# Shaping a minibinder for a phage tail assembly chaperone

The target is phage tail assembly chaperone G from Clostridium, possibly a single domain of it: MKLKIGDKTYEQLKFKGRVMRNLLVIQQDFELKQQDNEFGAEDLDVMCEFIANAFGGQFTSDDVLDELEYAEIIEAFRNISSELSKKANAQMKKFEKK

The starting design is a minibinder of 88 residues: SPEREVLNEIVRRAQRARRELADVRRELAAAPPSDGDRVDSLRRRIYALLSELAQLMMDFNDVFFNVDFPGIGDPAAAERVLRRMQRQ

The predicted pose of the binder on its target:
Amino acid sequence: MKLKIGDKTYEQLKFKGRVMRNLLVIQQDFELKQQDNEFGAEDLDVMCEFIANAFGGQFTSDDVLDELEYAEIIEAFRNISSELSKKANAQMKKFEKK
Amino acid sequence: SPEREVLNEIVRRAQRARRELADVRRELAAAPPSDGDRVDSLRRRIYALLSELAQLMMDFNDVFFNVDFPGIGDPAAAERVLRRMQRQ
């Protein structure tokens, strides 16, 4: 996956298992908050930190927050989440058939 | 809103799947190792539940960002997810 931050493009080929662990925690928090429409600034910070950590610290969460537009931050979070979830689903379906 | 209702259903299904997963894992831990058919059945159920949870995570992300970040996501996501869930 590639992500442009400022004038530089970063590439992350594989996401480590800690990234999936972090995603599972964030997902459950967002599930709890969605019922009351309580998404706020701290949740954007959480997403920026997640993106920076997913890319192995090649850039900081502040680099994400300061250089990407709001919509670009959301889209990056969604794209990482989607890739991790698709891989997990495919792996679990393989194991189910054993 | 219809989108919020879809999100609530996704969350309910995820919570139910997590509870069942805990129960099946407990049953597997208690199962006699000599009962291969039961062990295999419980193991297959665990992987089915993990696959369901992975799909629900994708569905949540597809719908959630339309509700809380208007104009960013796919506006058809809630209807697409609802149709899939109704077929299950």

The site is mostly helical. The binder's first helix lies along target Q28, E31 and Q34. Its second helix runs from target M92, F95 and E96, past S85 and N89, to a largely nonpolar patch that includes F30, F39, M47, I74 and F77. The loop that follows reaches target Y70, A71 and I74.

Every structure and binding outcome here is a computed prediction, with no experiment behind it. Each variant is built on the best design so far, called the parent sequence, and compared with it.

## 1. A14D

Binder A14, in the first helix, only grazes target E31. Does A14D tend to improve or spoil binding?

It tends to spoil predicted binding. The aspartate rests against E31, and binder R18 loses its salt bridge to that glutamate. Repulsion between the two negative charges is the likely cause.

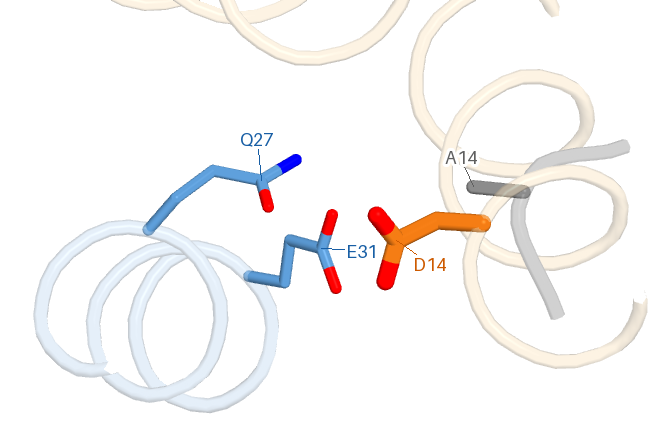
A14D beside target Q27 and E31, with the old side chain gray, the new one orange and target residues blue. Dashes in these pictures mark polar contacts in a single prediction; the text counts only contacts that most of the models share.

## 2. L50I

Binder L50, in the second helix, leans on target M92. Could L50I boost affinity?

No, it is predicted to reduce it. Isoleucine still meets M92, so the contacts do not explain the loss. Its branch close to the backbone may suit the helix less well.

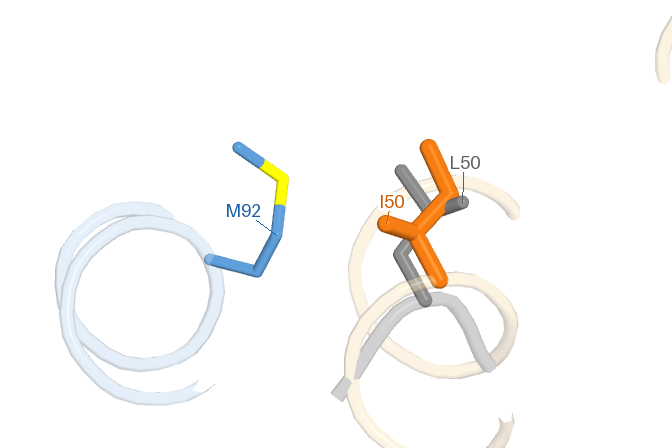
L50I with target M92.

## 3. N8G

Binder N8, in the first helix, hydrogen-bonds to target Q34. Does N8G improve the fit?

No, predicted binding worsens, and the variant has no reliable placement on the target. Glycine has no side chain to make that bond and tends to loosen helices; either could contribute.

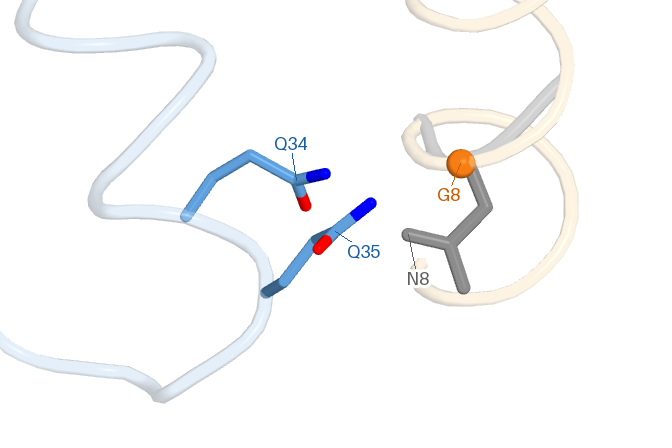
N8G laid onto the earlier design's pose, with target Q34 and Q35.

## 4. F64M

Binder F64, late in the second helix, nestles among target F30, Q34 and F39. Is F64M likely to help or hurt?

It hurts predicted binding badly, leaving the bound arrangement uncertain. Methionine is also nonpolar, but a flexible chain probably cannot replace a flat ring beside the target's phenylalanines.

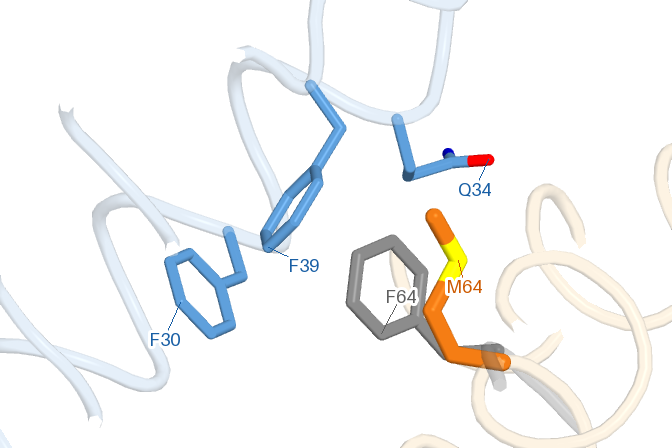
F64M superposed on the earlier design's pose, with target F30, Q34 and F39.

## 5. F69L

Binder F69, in the loop after the second helix, touches target Y70 and I74. Could F69L strengthen binding?

No, binding is expected to weaken. Leucine keeps both partners, but binder F64 loses target F30 and binder Y47 loses target E96. The smaller side chain may let the helix settle differently.

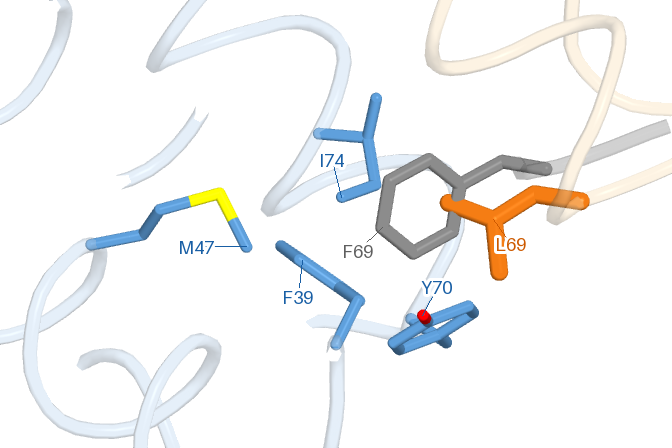
F69L with target F39, M47, Y70 and I74.

## 6. F65K

Binder F65, in the second helix, sits against target M47, I74, F77 and R78. Does F65K improve complementarity?

No, predicted binding is far worse, and no dependable complex emerges. Lysine would remove the ring and bring a positive charge into a greasy patch beside an arginine, a plausible source of the damage.

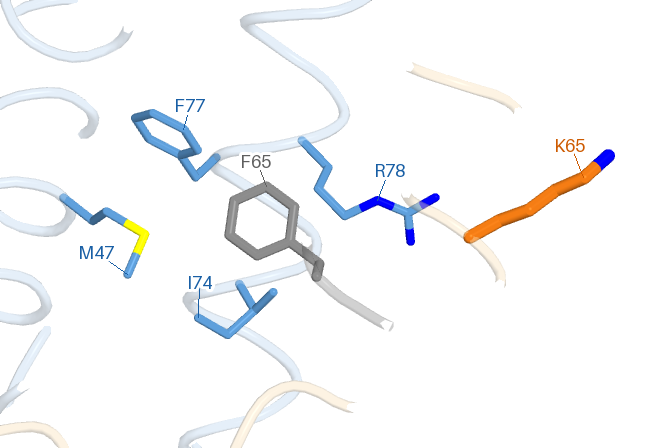
F65K laid onto the earlier design's pose, with target M47, I74, F77 and R78.

## 7. F60R

Binder F60, in the second helix, covers target Q27, F30, E31 and Q34. Does F60R favor or disfavor binding?

The prediction disfavors it. Arginine touches F30 and hydrogen-bonds to Q34, but leaves Q27 and forms no salt bridge with E31. Binder V11 gains target Q35, while binder Y47 and A48 lose target E96, and binder L50 loses target M92. The ring's broad face seems more useful than a polar bond.

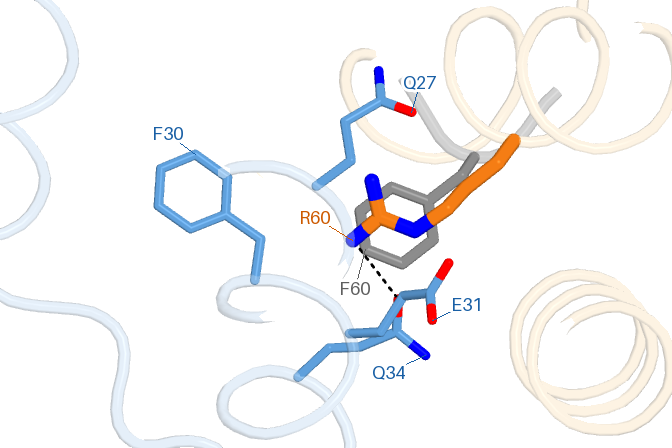
F60R with target Q27, F30, E31 and Q34.

## 8. A14I

Binder A14 makes only glancing contact with target E31. Could A14I raise affinity?

Yes, predicted affinity rises greatly, and this variant becomes the parent sequence. Isoleucine packs against E31, and binder N61 now touches target R78 and hydrogen-bonds to its backbone. A glutamate has a nonpolar stem, which isoleucine can probably cover without the repulsion that aspartate brings.

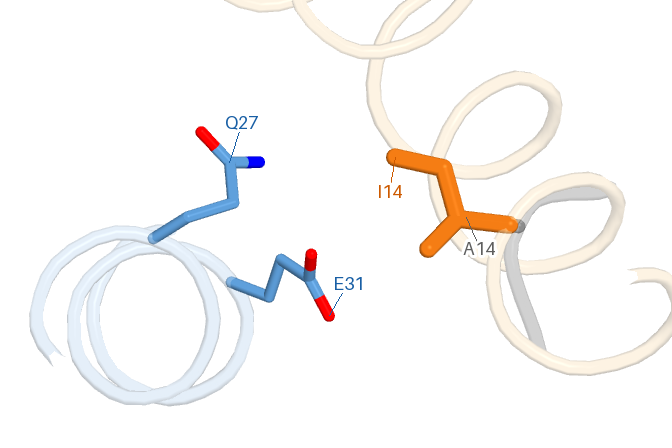
A14I with target Q27 and E31.

## 9. M58A

Binder M58, midway along the second helix, lies across target S85, K86 and N89. Does M58A make a better fit?

No, modelled binding is much worse. Alanine merely brushes target S81 and S85. Binder A54 shifts from target A88 and N89 to S85, and binder Y47 loses target E96. The methionine's bulk probably fills space that alanine leaves empty.

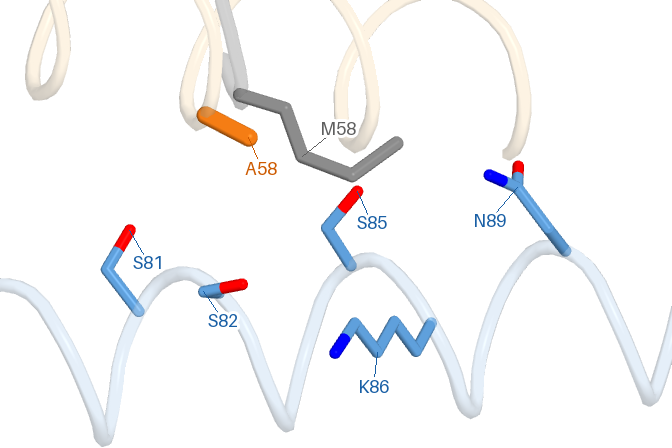
M58A with target S81, S82, S85, K86 and N89.

## 10. S51A

Binder S51, in the second helix, hydrogen-bonds to target N89. Does S51A tend to help or harm binding?

It helps predicted binding, and S51A joins A14I in the parent sequence. Alanine bonds to N89 through its own backbone and adds packing against target M92. The hydroxyl thus appears dispensable, and alanine's preference for helices may also help.

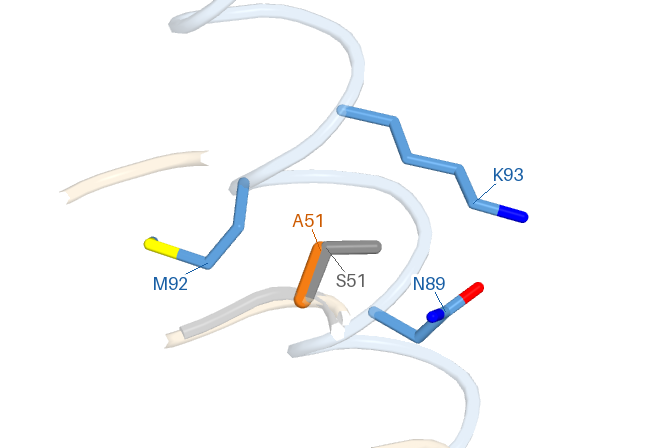
S51A with target N89, M92 and K93.

## 11. M58T

Binder M58 still spans target S85, K86 and N89. Could M58T boost binding?

No, predicted binding drops sharply. Threonine hydrogen-bonds to target S81, including its backbone, and gives up the old packing. Binder R44, A51 and A54 gain target F95, N89 and S85 respectively, but binder R4 loses its bonds to target Q34 and binder Y47 loses target E96. The new polar bonds apparently cannot make up for lost nonpolar bulk.

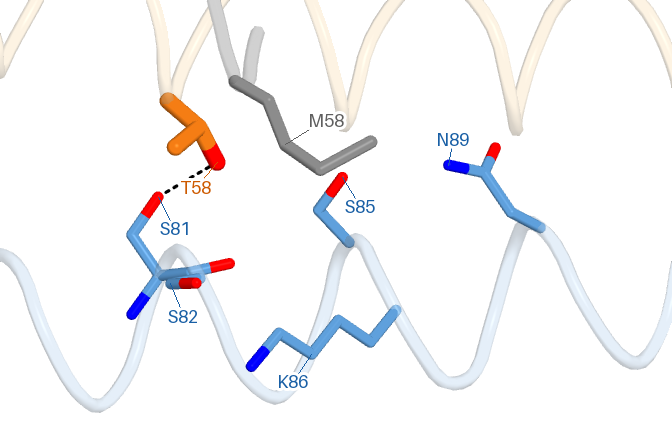
M58T with target S81, S82, S85, K86 and N89.

## 12. F60A

Binder F60 rests on target Q27, F30, E31 and Q34. Does F60A improve the match between the surfaces?

No, computed binding worsens greatly, and the binder's position becomes uncertain. Removing the ring probably leaves a hollow. Arginine, which cost less here, at least had the length to reach F30 and Q34.

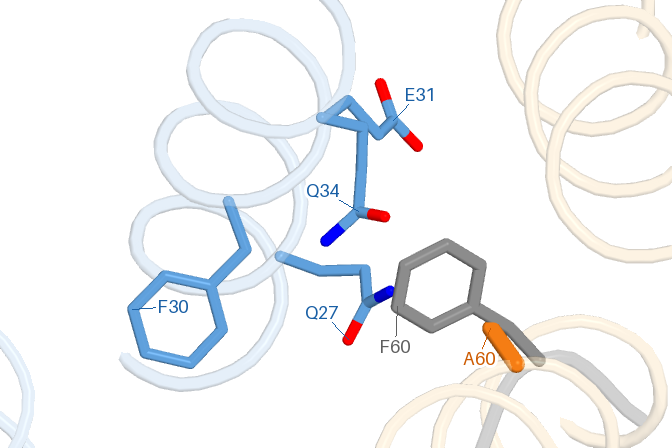
F60A with target Q27, F30, E31 and Q34.

## 13. M58I and N66V

Binder M58 contacts target S85, K86 and N89, while binder N66, in the same helix, has no lasting contact with the target. Do M58I and N66V together improve or spoil binding?

They improve predicted binding, and both enter the parent sequence. I58 packs against S85 and K86, while V66 also lacks a steady partner. Target M47 passes from binder F65 to binder F69, and binder N61 loses its packing on target R78. Isoleucine plausibly preserves the nonpolar bulk at 58, but neither mutation is tested alone, so the gain belongs to the pair.

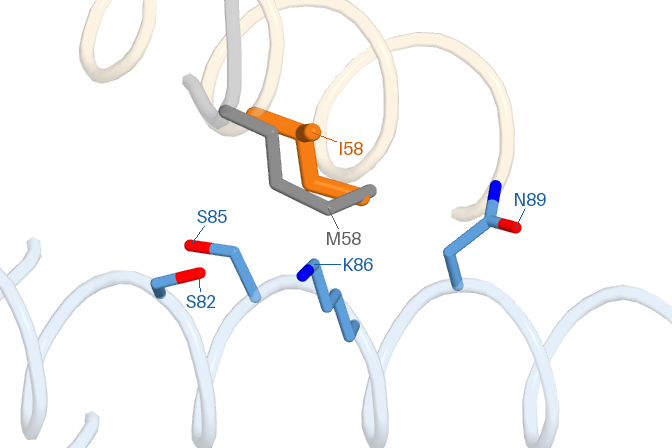
M58I with target S82, S85, K86 and N89.

## 14. N61Q

Binder N61, in the second helix, now only skims target R78, S81 and S82. Could N61Q tighten binding?

No, it is expected to loosen it. Glutamine reaches target F77 and hydrogen-bonds to S81, and binder R44 gains target F95. However, binder I14 moves from target E31 to Q27, binder Y47 trades target E96 for Q91, and binder A48 also loses E96. The longer side chain may push the binder out of its preferred position.

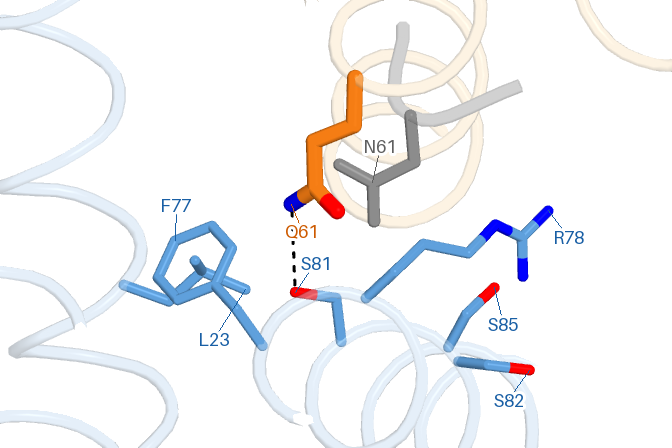
N61Q with target L23, F77, R78, S81, S82 and S85.

## 15. I58T

Binder I58 presses against target S85 and K86. Does I58T improve complementarity?

No, predicted binding worsens. Threonine swaps that packing for a hydrogen bond to the backbone of S85. Binder Q55 bonds to target N89 as binder A51 loses its bond there, and target E96 meets binder A51 instead of Y47 and A48. Both side chains branch next to the backbone, so isoleucine's advantage probably lies in being larger and nonpolar.

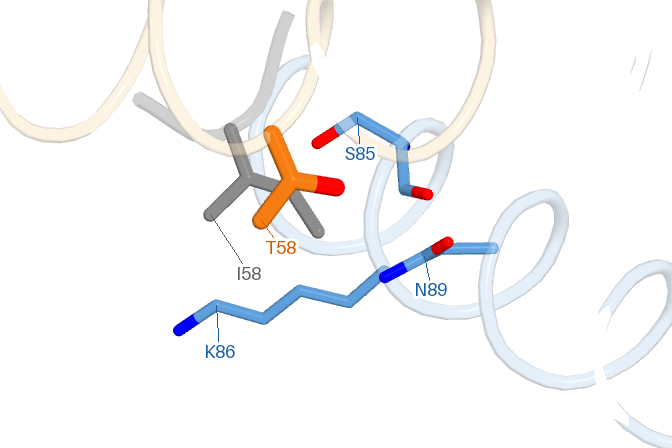
I58T with target S85, K86 and N89.

## 16. F65L and D68G

Binder F65 touches target I74, F77 and R78, and binder D68, at the end of the second helix, touches target F39. Are F65L and D68G together likely to help or hurt?

They hurt predicted binding severely. Leucine keeps I74 and R78 but misses F77, and glycine holds no steady contact. Binder N61 packs against target R78 and binder D62 forms a salt bridge with it, without rescuing the variant. Lost packing on the target's aromatic rings is a likely cause, though the blame cannot be divided between the mutations.

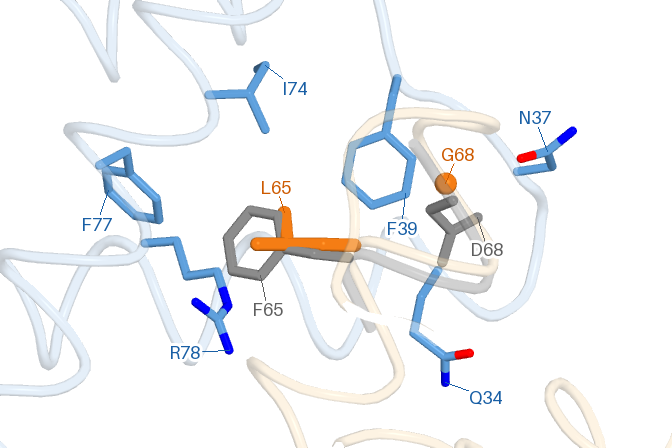
F65L and D68G with target Q34, N37, F39, I74, F77 and R78.

## 17. F69L

In the present parent sequence, binder F69 reaches target M47 as well as Y70 and I74. Could F69L boost affinity in this setting?

No, predicted affinity again falls. Leucine retains Y70 and I74 but not M47, and binder D68 loses target F39. Target Q34 meets binder V11 instead of L7, while target R78 gains packing from binder N61 and a salt bridge from binder D62. Both tests suggest that the larger ring seats the loop better.

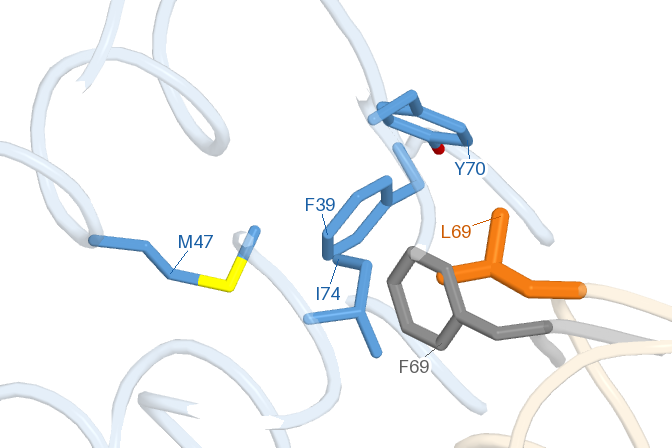
F69L with target F39, M47, Y70 and I74.

## 18. I14N and Q55L

Binder I14 packs against target E31, and binder Q55, in the second helix, lightly touches target N89. Do I14N and Q55L improve the fit?

No, modelled binding worsens. N14 only grazes E31, L55 remains marginal at N89, and binder F60 loses target F30. Lost packing at 14 would agree with the earlier variants there, but Q55L may also contribute.

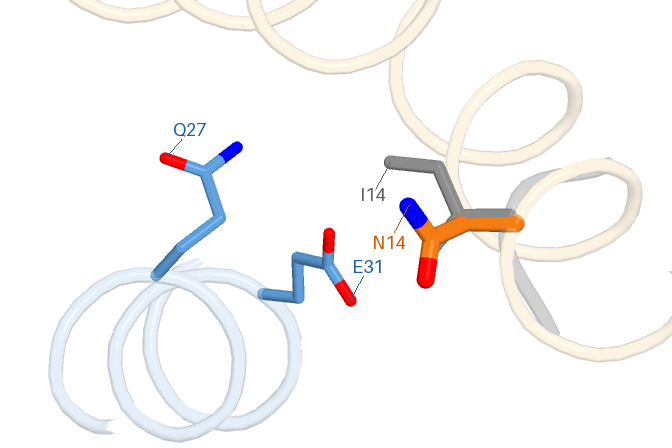
I14N with target Q27 and E31.

## What this target wants

The best design carries A14I, S51A, M58I and N66V. Its predicted binding is far better than that of the starting design, and its interface is modelled with confidence.

Its sequence is: SPEREVLNEIVRRIQRARRELADVRRELAAAPPSDGDRVDSLRRRIYALLAELAQLMIDFNDVFFVVDFPGIGDPAAAERVLRRMQRQ

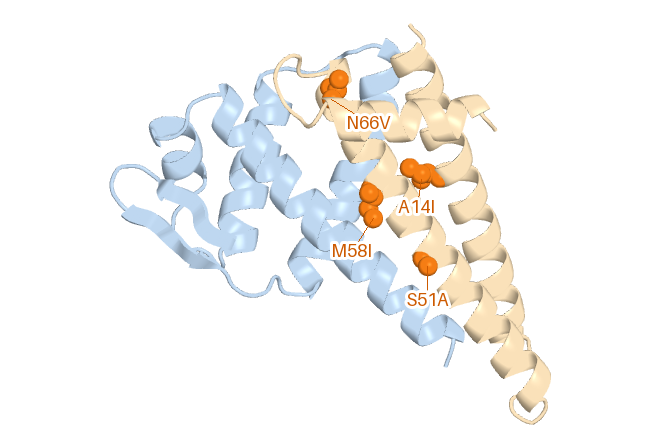
The whole final complex, with the target pale blue, the binder pale orange and side chains that differ from the start as orange spheres.

The predictions favor an aromatic core, with phenylalanine at binder positions 60, 64, 65 and 69. The first pair covers the target around F30 and Q34, and the second covers M47, Y70, I74, F77 and R78. Every variant that replaces one of these rings fares worse, even when the replacement is nonpolar.

Around that core, they favor isoleucine at binder 14 against target E31, and a sizeable nonpolar side chain, isoleucine or methionine, at binder 58 against target S85 and K86. Near target M92, they prefer alanine at binder 51 and leucine at binder 50. Asparagine is preferred to glycine at binder 8, where it bonds to target Q34, and to glutamine at binder 61. The best design also keeps the bonds from binder R4 to target Q34 and the salt bridge from binder R18 to target E31. Valine at binder 66 is carried along with its own contribution unknown.

The predictions argue against a negative charge beside target E31, positive charges in place of the core rings, and small or polar residues at binder 58. On this surface, a new hydrogen bond is seldom expected to repay the loss of close nonpolar packing.